Researcher: The starting design is a 63-residue minibinder against the Metanogen output domain-containing protein from Thermofilum sp. How does it sit?

Target, possibly a single domain: MGDCGAVEARERFLKAFIEALNSLKVLTVGLSKVAAEEASSKVIDELSLKASDEVIASLRELLHVFGVEAEVSVSSEELEVRVIAPCPFSLVACDRFCPLPHVAAVHLSSGKARWSPKREGQLFVKKGEKGCVFTLTKVPRELTSTEDNES

Starting binder: SPYARGISAFFDAFTSAQKKQLRKNKDNPEVRREGLILLSKLYKEFGDELPKDLREIFKELQQ

This is the structural model for those sequences.
């Protein structure tokens, strides 16, 4: 058995896993977000990636490290990311669960500001012209407002 | 390249974290039902090639 066979089997398994998750509601909306955030923290630490005050550059470095080609647009307190397929994180259609918005948010939140993916209905991505599109929103820093609802 | 390893490492960590979420939340009826559906689909496709820990979780959710 060659190395190509083992790689294909693993990719087939991962695709099937993500496809099965996308047919579900509770696992996809809530628990898969938590799982993606946990996985992001582990891998970002293992790769020694650190976000800086230069948010756009930090985002572009993350995208480069993971082999994601994308166009980044900046407005007010938001970053819009238009991914160009094929995307290594998108094992299925772009209108399904995708971990990339959570990976990006975790990475940028290791800097000075907290970032969160913008919800698009029950998901955090939507279909764009050449791939998926997601938006990261800067979360106000409210340390004295620990009693208010952050999310 | 090291960047291809990053994607692979991410998905290994992601599936591991998802398994933990299934076990942690197995007393929630909706999580149990959806976990059984997920694992049934994977069993149908992979049979005995399904990783042992997923087979064990499947048994846990059935009881």
């Amino acid at each position: 058995m060659g190395d190509c066979g083992a790689v294909e089997a693993r990719e087939r398994f991962l695709k099937a896993f993500i496809e099965a998750l996308n047919s579900l509601k509770v696992l996809t909306v809530g628990l898969s977000k938590v799982a993606a955030e946990e996985a992001s923290s582990k891998v970002i630490d293992e790769l020694s990636l650190k976000a800086s005050d230069e948010v756009i550059a930090s985002l572009r470095e993350l995208l480069h490290v993971f082999g994601v080609e994308a166009e980044v647009s900046v407005s007010s307190e938001e970053l819009e990311v238009r991914v160009i397929a094929p995307c290594p994180f998108s094992l299925v259609a772009c209108d399904r669960f995708c971990p990339l918005p959570h990976v990006a948010a975790v990475h940028l939140s290791s800097g000075k500001a907290r970032w969160s993916p913008k919800r698009e209905g029950q998901l955090f991505v939507k279909k764009g012209e050449k791939g998926c599109v997601f938006t990261l929103t800067k979360v106000p820093r409210e340390l004295t407002s620990t009693e208010d609802n952050e999310s | 390249s090291p960047y291809a390893r990053g994607i692979s490492a991410f998905f290994d960590a992601f599936t591991s974290a998802q398994k933990k979420q299934l076990r942690k939340n197995k007393d929630n009826p909706e999580v149990r039902r959806e976990g059984l559906i997920l694992l049934s689909k994977l069993y149908k496709e992979f049979g005995d090639e399904l990783p042992k820990d997923l087979r064990e979780i499947f048994k846990e959710l059935q009881q």

Modeller: All structures and outcomes here are computed, and none is confirmed by experiment. The binder's first helix lays F10, F11 and F14 against a largely hydrophobic surface that includes target L14, L21, A36, F89 and P99. Its second helix covers target F13, A16, F17 and A20 and reaches the loop at target L24 to V26. The third helix touches target F13.

Researcher: The first step is L to R at position 42, where the second-helix leucine rests on target A16 and F17. What happens?

Modeller: Predicted binding is greatly reduced, and the variant cannot be placed reliably. A charged side chain probably suits this nonpolar patch poorly.

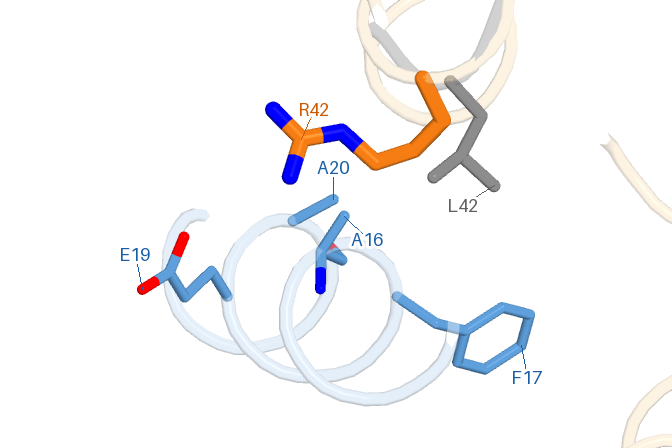
L to R at position 42, overlaid on the earlier pose, with the old side chain gray, the new one orange and target A16, F17, E19 and A20 blue. In every panel, a dashed line is a polar contact in that particular model; only those that persist from model to model count as bonds in the text.

Researcher: What about E to D at position 45? That glutamate only grazes target R12 and A16.

Modeller: It underperforms the start in silico. Aspartate grazes the same residues, while binder A9 gains target V43 and binder Y3 loses target V65. These shifts offer no clear explanation.

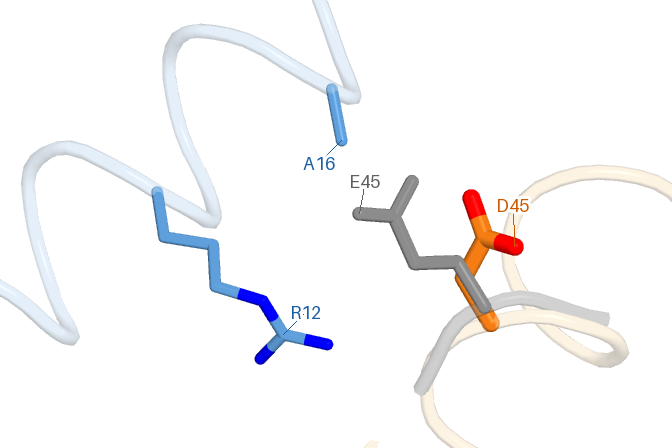
E to D at position 45, beside target R12 and A16.

Researcher: And G to A at position 6, in the first helix, where glycine brushes target V43, L47 and F66?

Modeller: Predicted binding is essentially unchanged. The added methyl meets target F66 without evident benefit, so the start remains the current lead.

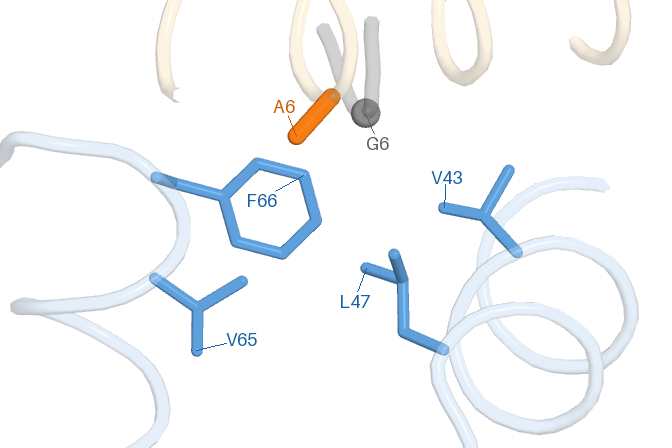
G to A at position 6, with target V43, L47, V65 and F66.

Researcher: Next come Q to F at position 18 and N to K at position 25. The glutamine contacts target F17 and A35 and hydrogen-bonds to S32; the asparagine lies against target L31.

Modeller: The pair is predicted to improve binding and becomes the current lead. Binder F18 gives up the hydrogen bond but reaches target F17, L21, L27, L31, S32 and A35, while binder K25 only skims L31. A ring filling this hydrophobic hollow is the likely gain, though neither mutation appears alone.

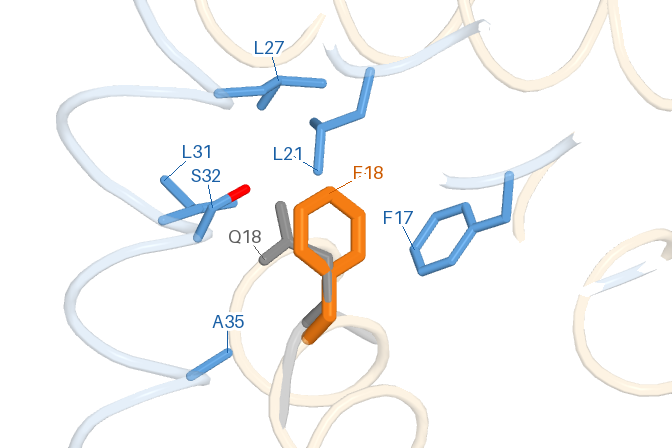
Q to F at position 18, among target F17, L21, L27, L31, S32 and A35.

Researcher: How does P to N at position 2 fare? The proline has no lasting contact with the target.

Modeller: It outperforms the current lead in silico and is carried forward. The asparagine merely brushes target L47 and V65, but binder Y3 now hydrogen-bonds to target E11, and binder R5 to the backbone of target E46, while some other contacts disappear. Removing proline may let the start of the helix settle differently.

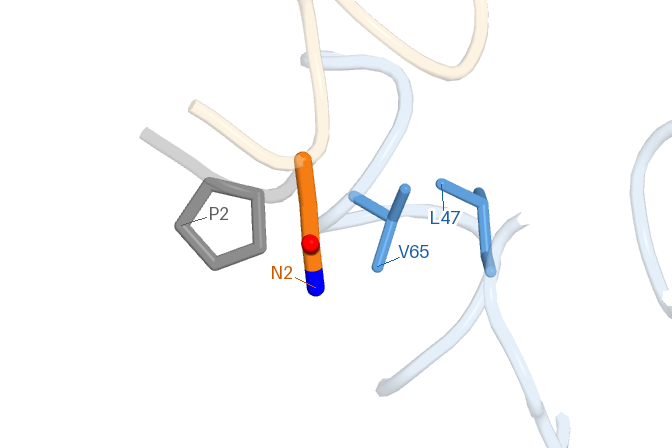
P to N at position 2, near target L47 and V65.

Researcher: Now T to D at position 15, with L to F at position 42. The threonine lightly touches target F13 and F17; the leucine sits on both and on A16.

Modeller: Together they are predicted to be very harmful. Binder F42 keeps the leucine's partners, binder D15 grazes only target F13, and binder Y3 loses target E11. Charge beside aromatic rings or extra bulk could be responsible.

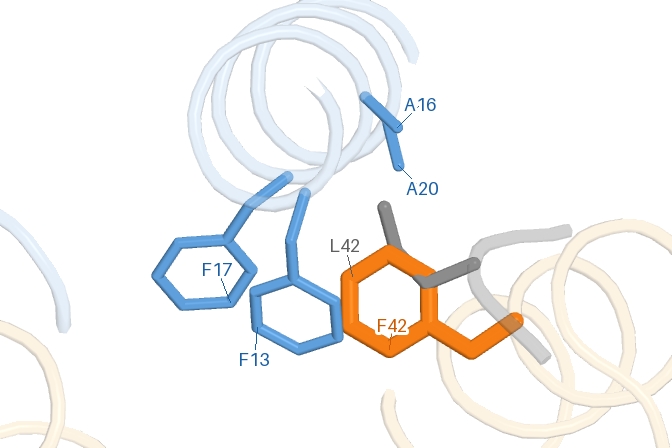
L to F at position 42, with target F13, A16, F17 and A20.

Researcher: What of A to E at position 13 plus Q to N at position 21? The alanine meets target A39 and K42, the glutamine target L31 and V34.

Modeller: By the model, this variant is less likely to bind. Binder E13 adds a salt bridge to target K42, and binder N21 a hydrogen bond to target E38, but contacts with target V34 and E11 are lost. Exposed polar pairs compete with water and may not repay such losses.

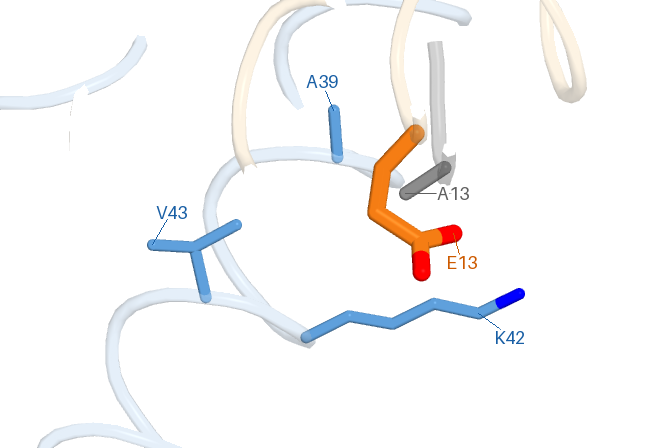
A to E at position 13, beside target A39, K42 and V43.

Researcher: And F to H at position 14? That ring lies among target F17, L21, A35, A36, A39 and F97.

Modeller: It is predicted to impair binding severely. Histidine hydrogen-bonds to the backbone of target S32 but loses F17, L21 and A39. This pocket seems to need hydrophobic coverage more than a polar bond.

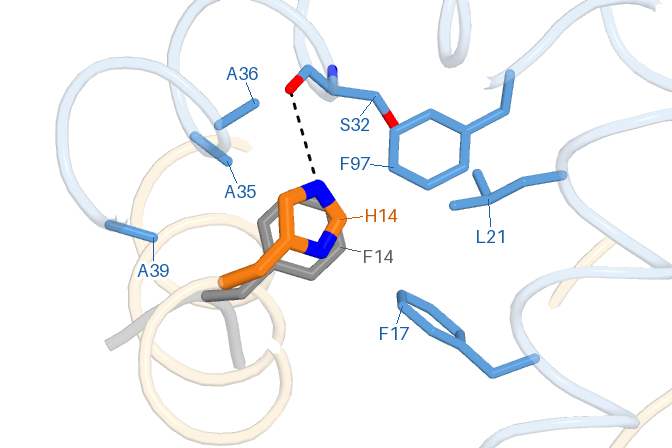
F to H at position 14, among target F17, L21, S32, A35, A36, A39 and F97.

Researcher: The next step is A to P at position 9, where alanine rests against target V43 and E46.

Modeller: Predicted binding is reduced. Proline only skims target V43, and the hydrogen bonds from binder Y3 and R5 disappear. Lacking a backbone amide hydrogen, proline probably disturbs the first helix.

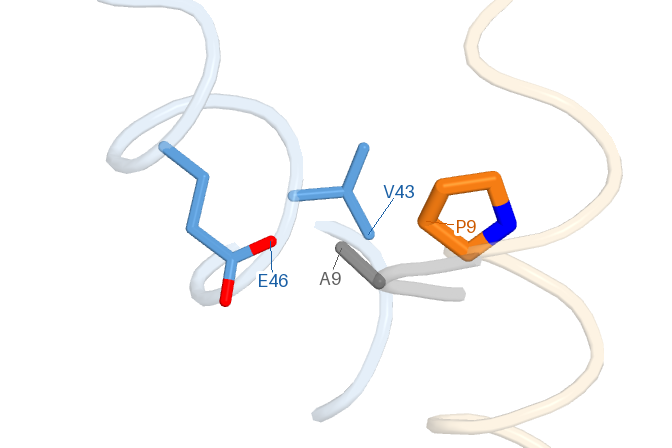
A to P at position 9, with target V43 and E46.

Researcher: How about A to L at position 4 with F to H at position 10? The alanine grazes target V7; the phenylalanine nestles among target L14, A39, V43, F89, P99 and V103.

Modeller: The pair underperforms badly in silico. Binder L4 finds no stable partner. Binder H10 hydrogen-bonds to target S40 but loses L14, F89 and V103. Lost hydrophobic contact is a plausible cause, although the two effects cannot be separated.

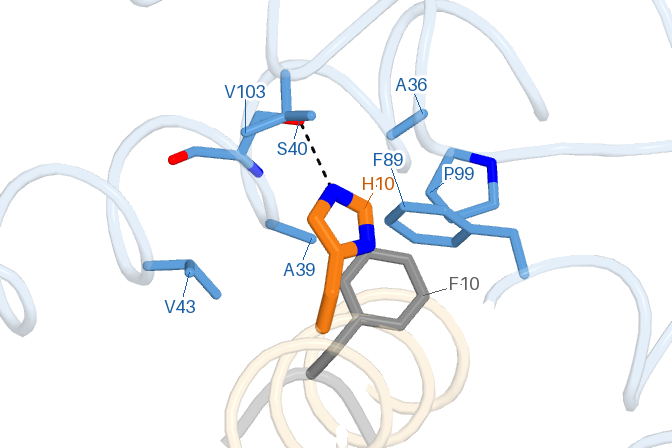
F to H at position 10, among target A39, S40, V43, F89, P99 and V103.

Researcher: In the second helix, take E to K at position 34 and L to Y at position 38. The glutamate lies along target L24 to L27, hydrogen-bonding to the backbone of K25, V26 and L27. The leucine contacts target F17, A20, L21 and L24.

Modeller: That design is far less likely to bind, by the model. Tyrosine keeps the leucine's partners, but lysine loses those hydrogen bonds. A carboxylate can accept bonds from backbone amides and lysine cannot, which suggests the cause, though the larger tyrosine may contribute.

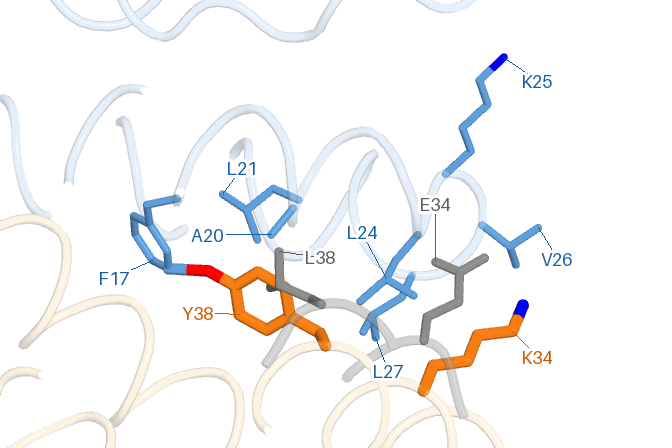
E to K at position 34 and L to Y at position 38, with target F17, A20, L21 and L24 to L27.

Researcher: What does F to L at position 14 do, in the pocket spanning target F17, L21, A36 and F97?

Modeller: It is predicted to be harmful, though less so than histidine. Leucine retains target F17, A35 and A39 but misses L21, A36 and F97. Size and shape apparently matter alongside hydrophobicity.

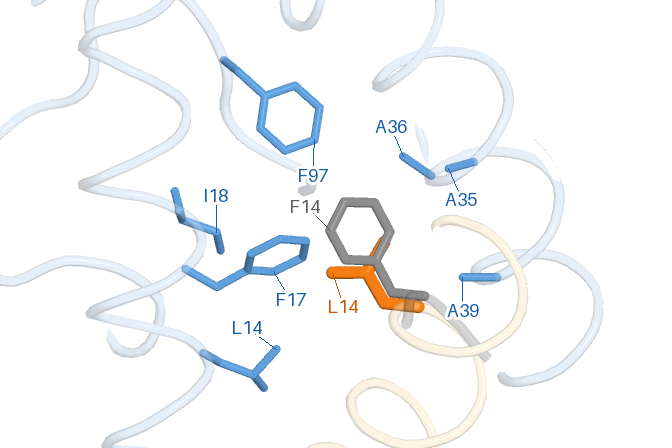
F to L at position 14, with target F17, A35, A36, A39 and F97.

Researcher: And D to K at position 12 with E to D at position 45? The old residues just brush target R10 and A16, respectively.

Modeller: The combination is predicted to be harmless, but brings no gain and is not kept. Neither new residue holds a target contact. The same mutation at position 45 underperformed alone in the starting design, so its effect may depend on context.

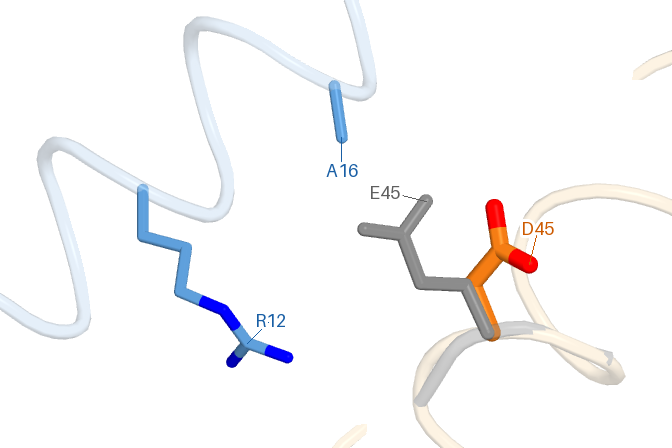
E to D at position 45, near target R12 and A16.

Researcher: Next are N to H at position 2 and F to E at position 18. The asparagine skims target L47 and V65; the ring contacts target F17, L21, L31, S32 and A35.

Modeller: Predicted binding is sharply reduced. Binder E18 hydrogen-bonds to target S32 but loses L21 and L31. Binder H2 grazes target V65, and the bonds from binder Y3 and R5 vanish. Charge in a hydrophobic hollow is probably costly, but either mutation could contribute.

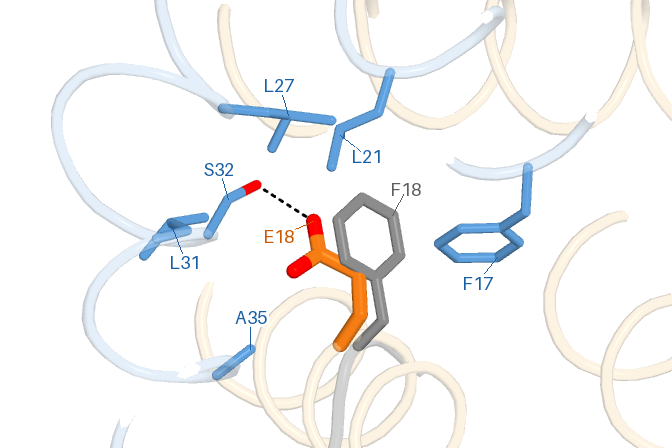
F to E at position 18, among target F17, L21, L27, L31, S32 and A35.

Researcher: What about S to N at position 8 and K to N at position 25? The serine touches and hydrogen-bonds to target R10; the lysine now has no regular partner.

Modeller: Predicted binding stays about level, and the current lead stands. Binder N8 preserves the hydrogen bond and binder N25 brushes target L31, so both positions seem to allow some polar substitution.

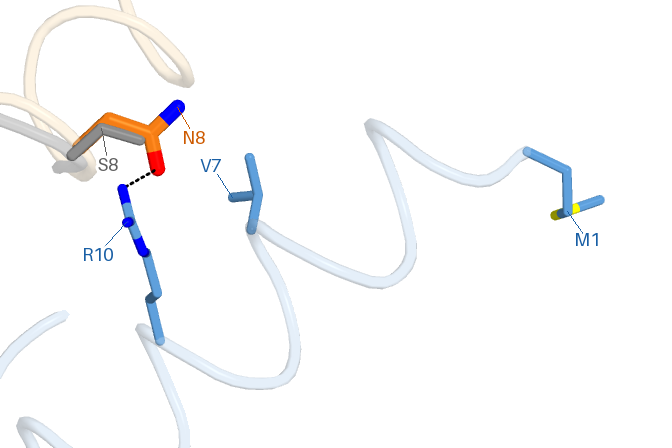
S to N at position 8, with target M1, V7 and R10.

Researcher: Suppose S to N at position 8, beside target R10, comes with A to K at position 17, where alanine meets target A35 and E38.

Modeller: It performs much like the current lead in silico and is not carried forward. Asparagine again bonds to target R10, and lysine keeps the alanine's partners. Binder K20 loses its salt bridge to target E38 while binder D12 gains one to target R10, perhaps an even trade.

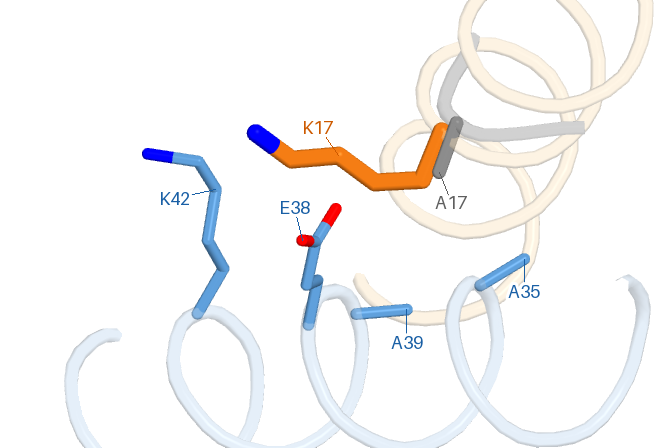
A to K at position 17, beside target A35, E38, A39 and K42.

Researcher: And F to Y at position 10, where the ring's neighbours include target L14, F89, P99 and V103?

Modeller: This is predicted to impair binding greatly. Tyrosine keeps most neighbours and hydrogen-bonds to the backbone of target A36, but loses L14, and the bonds from binder Y3 and R5 go too. The pocket may accept a polar group only by shifting the helix, which would also fit the histidine variant.

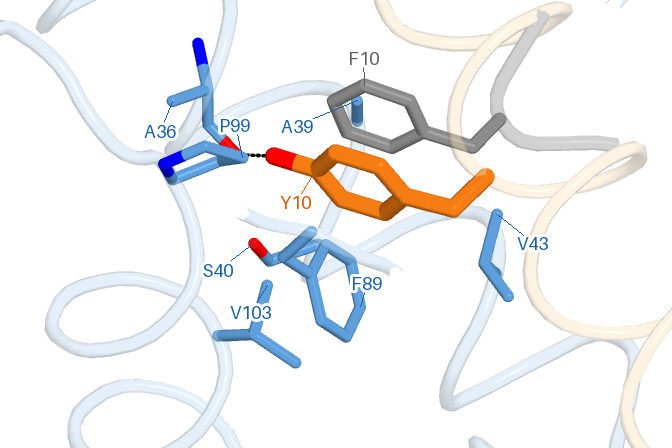
F to Y at position 10, among target A36, S40, V43, F89, P99 and V103.

Researcher: How do F to T at position 14 and E to I at position 30 fare? The ring occupies the pocket between target F17 and F97; the glutamate touches target V26.

Modeller: They underperform by a wide margin in silico. Isoleucine still meets target V26, but threonine retains only target F17. An underfilled pocket is the likely reason, consistent with the single mutations at position 14.

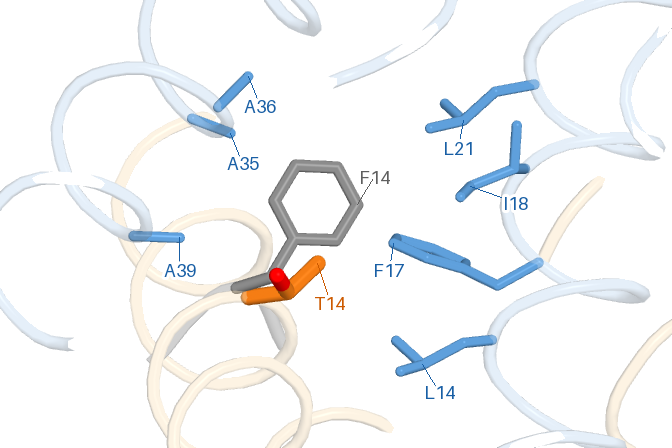
F to T at position 14, with target F17, L21, A35, A36 and A39.

Researcher: What about I to V at position 7 with D to Y at position 12? The isoleucine lies on target F66 and P88; the aspartate grazes target R10.

Modeller: Predicted binding is reduced. Valine keeps both partners and adds target F89, while tyrosine finds no lasting contact. The hydrogen bonds from binder Y3 and R5 are lost, which may matter, but neither mutation can be singled out.

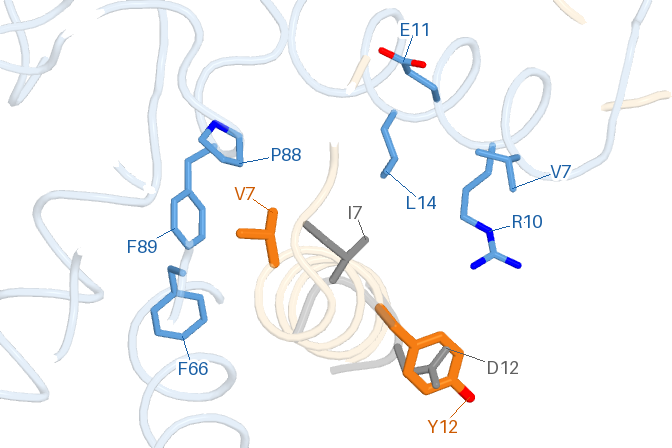
I to V at position 7 and D to Y at position 12, with target R10, E11, F66, P88 and F89.

Researcher: Which design comes out best overall?

Modeller: The one carrying P to N at position 2, Q to F at position 18 and N to K at position 25. It far outperforms the start in silico, with a confidently predicted interface.

Final binder: SNYARGISAFFDAFTSAFKKQLRKKKDNPEVRREGLILLSKLYKEFGDELPKDLREIFKELQQ

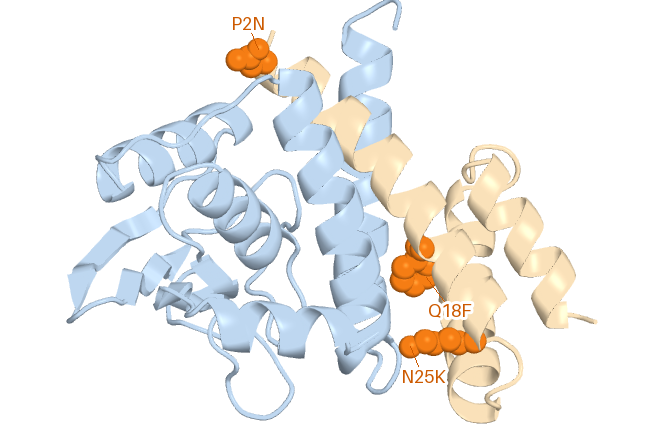
The final complex, with the target pale blue, the binder pale orange and side chains that differ from the start as orange spheres.

Researcher: So what does this target want from a binder?

Modeller: The predictions favor phenylalanines at binder positions 10, 14 and 18, forming a hydrophobic ridge along one helix face. On the second helix, they favor keeping leucines at 38 and 42 over the patch around target F17, and glutamate at 34 to bond with the target backbone, although the evidence for 34 and 38 comes from a paired change. Asparagine is preferred to proline at binder position 2, apparently helping Y3 and R5 form hydrogen bonds. Binder positions 8, 12, 17 and 25 tolerate some polar replacements. The predictions disfavor proline at 9, smaller side chains at 14, and polar or charged groups at the hydrophobic anchors, even when they gain a hydrogen bond.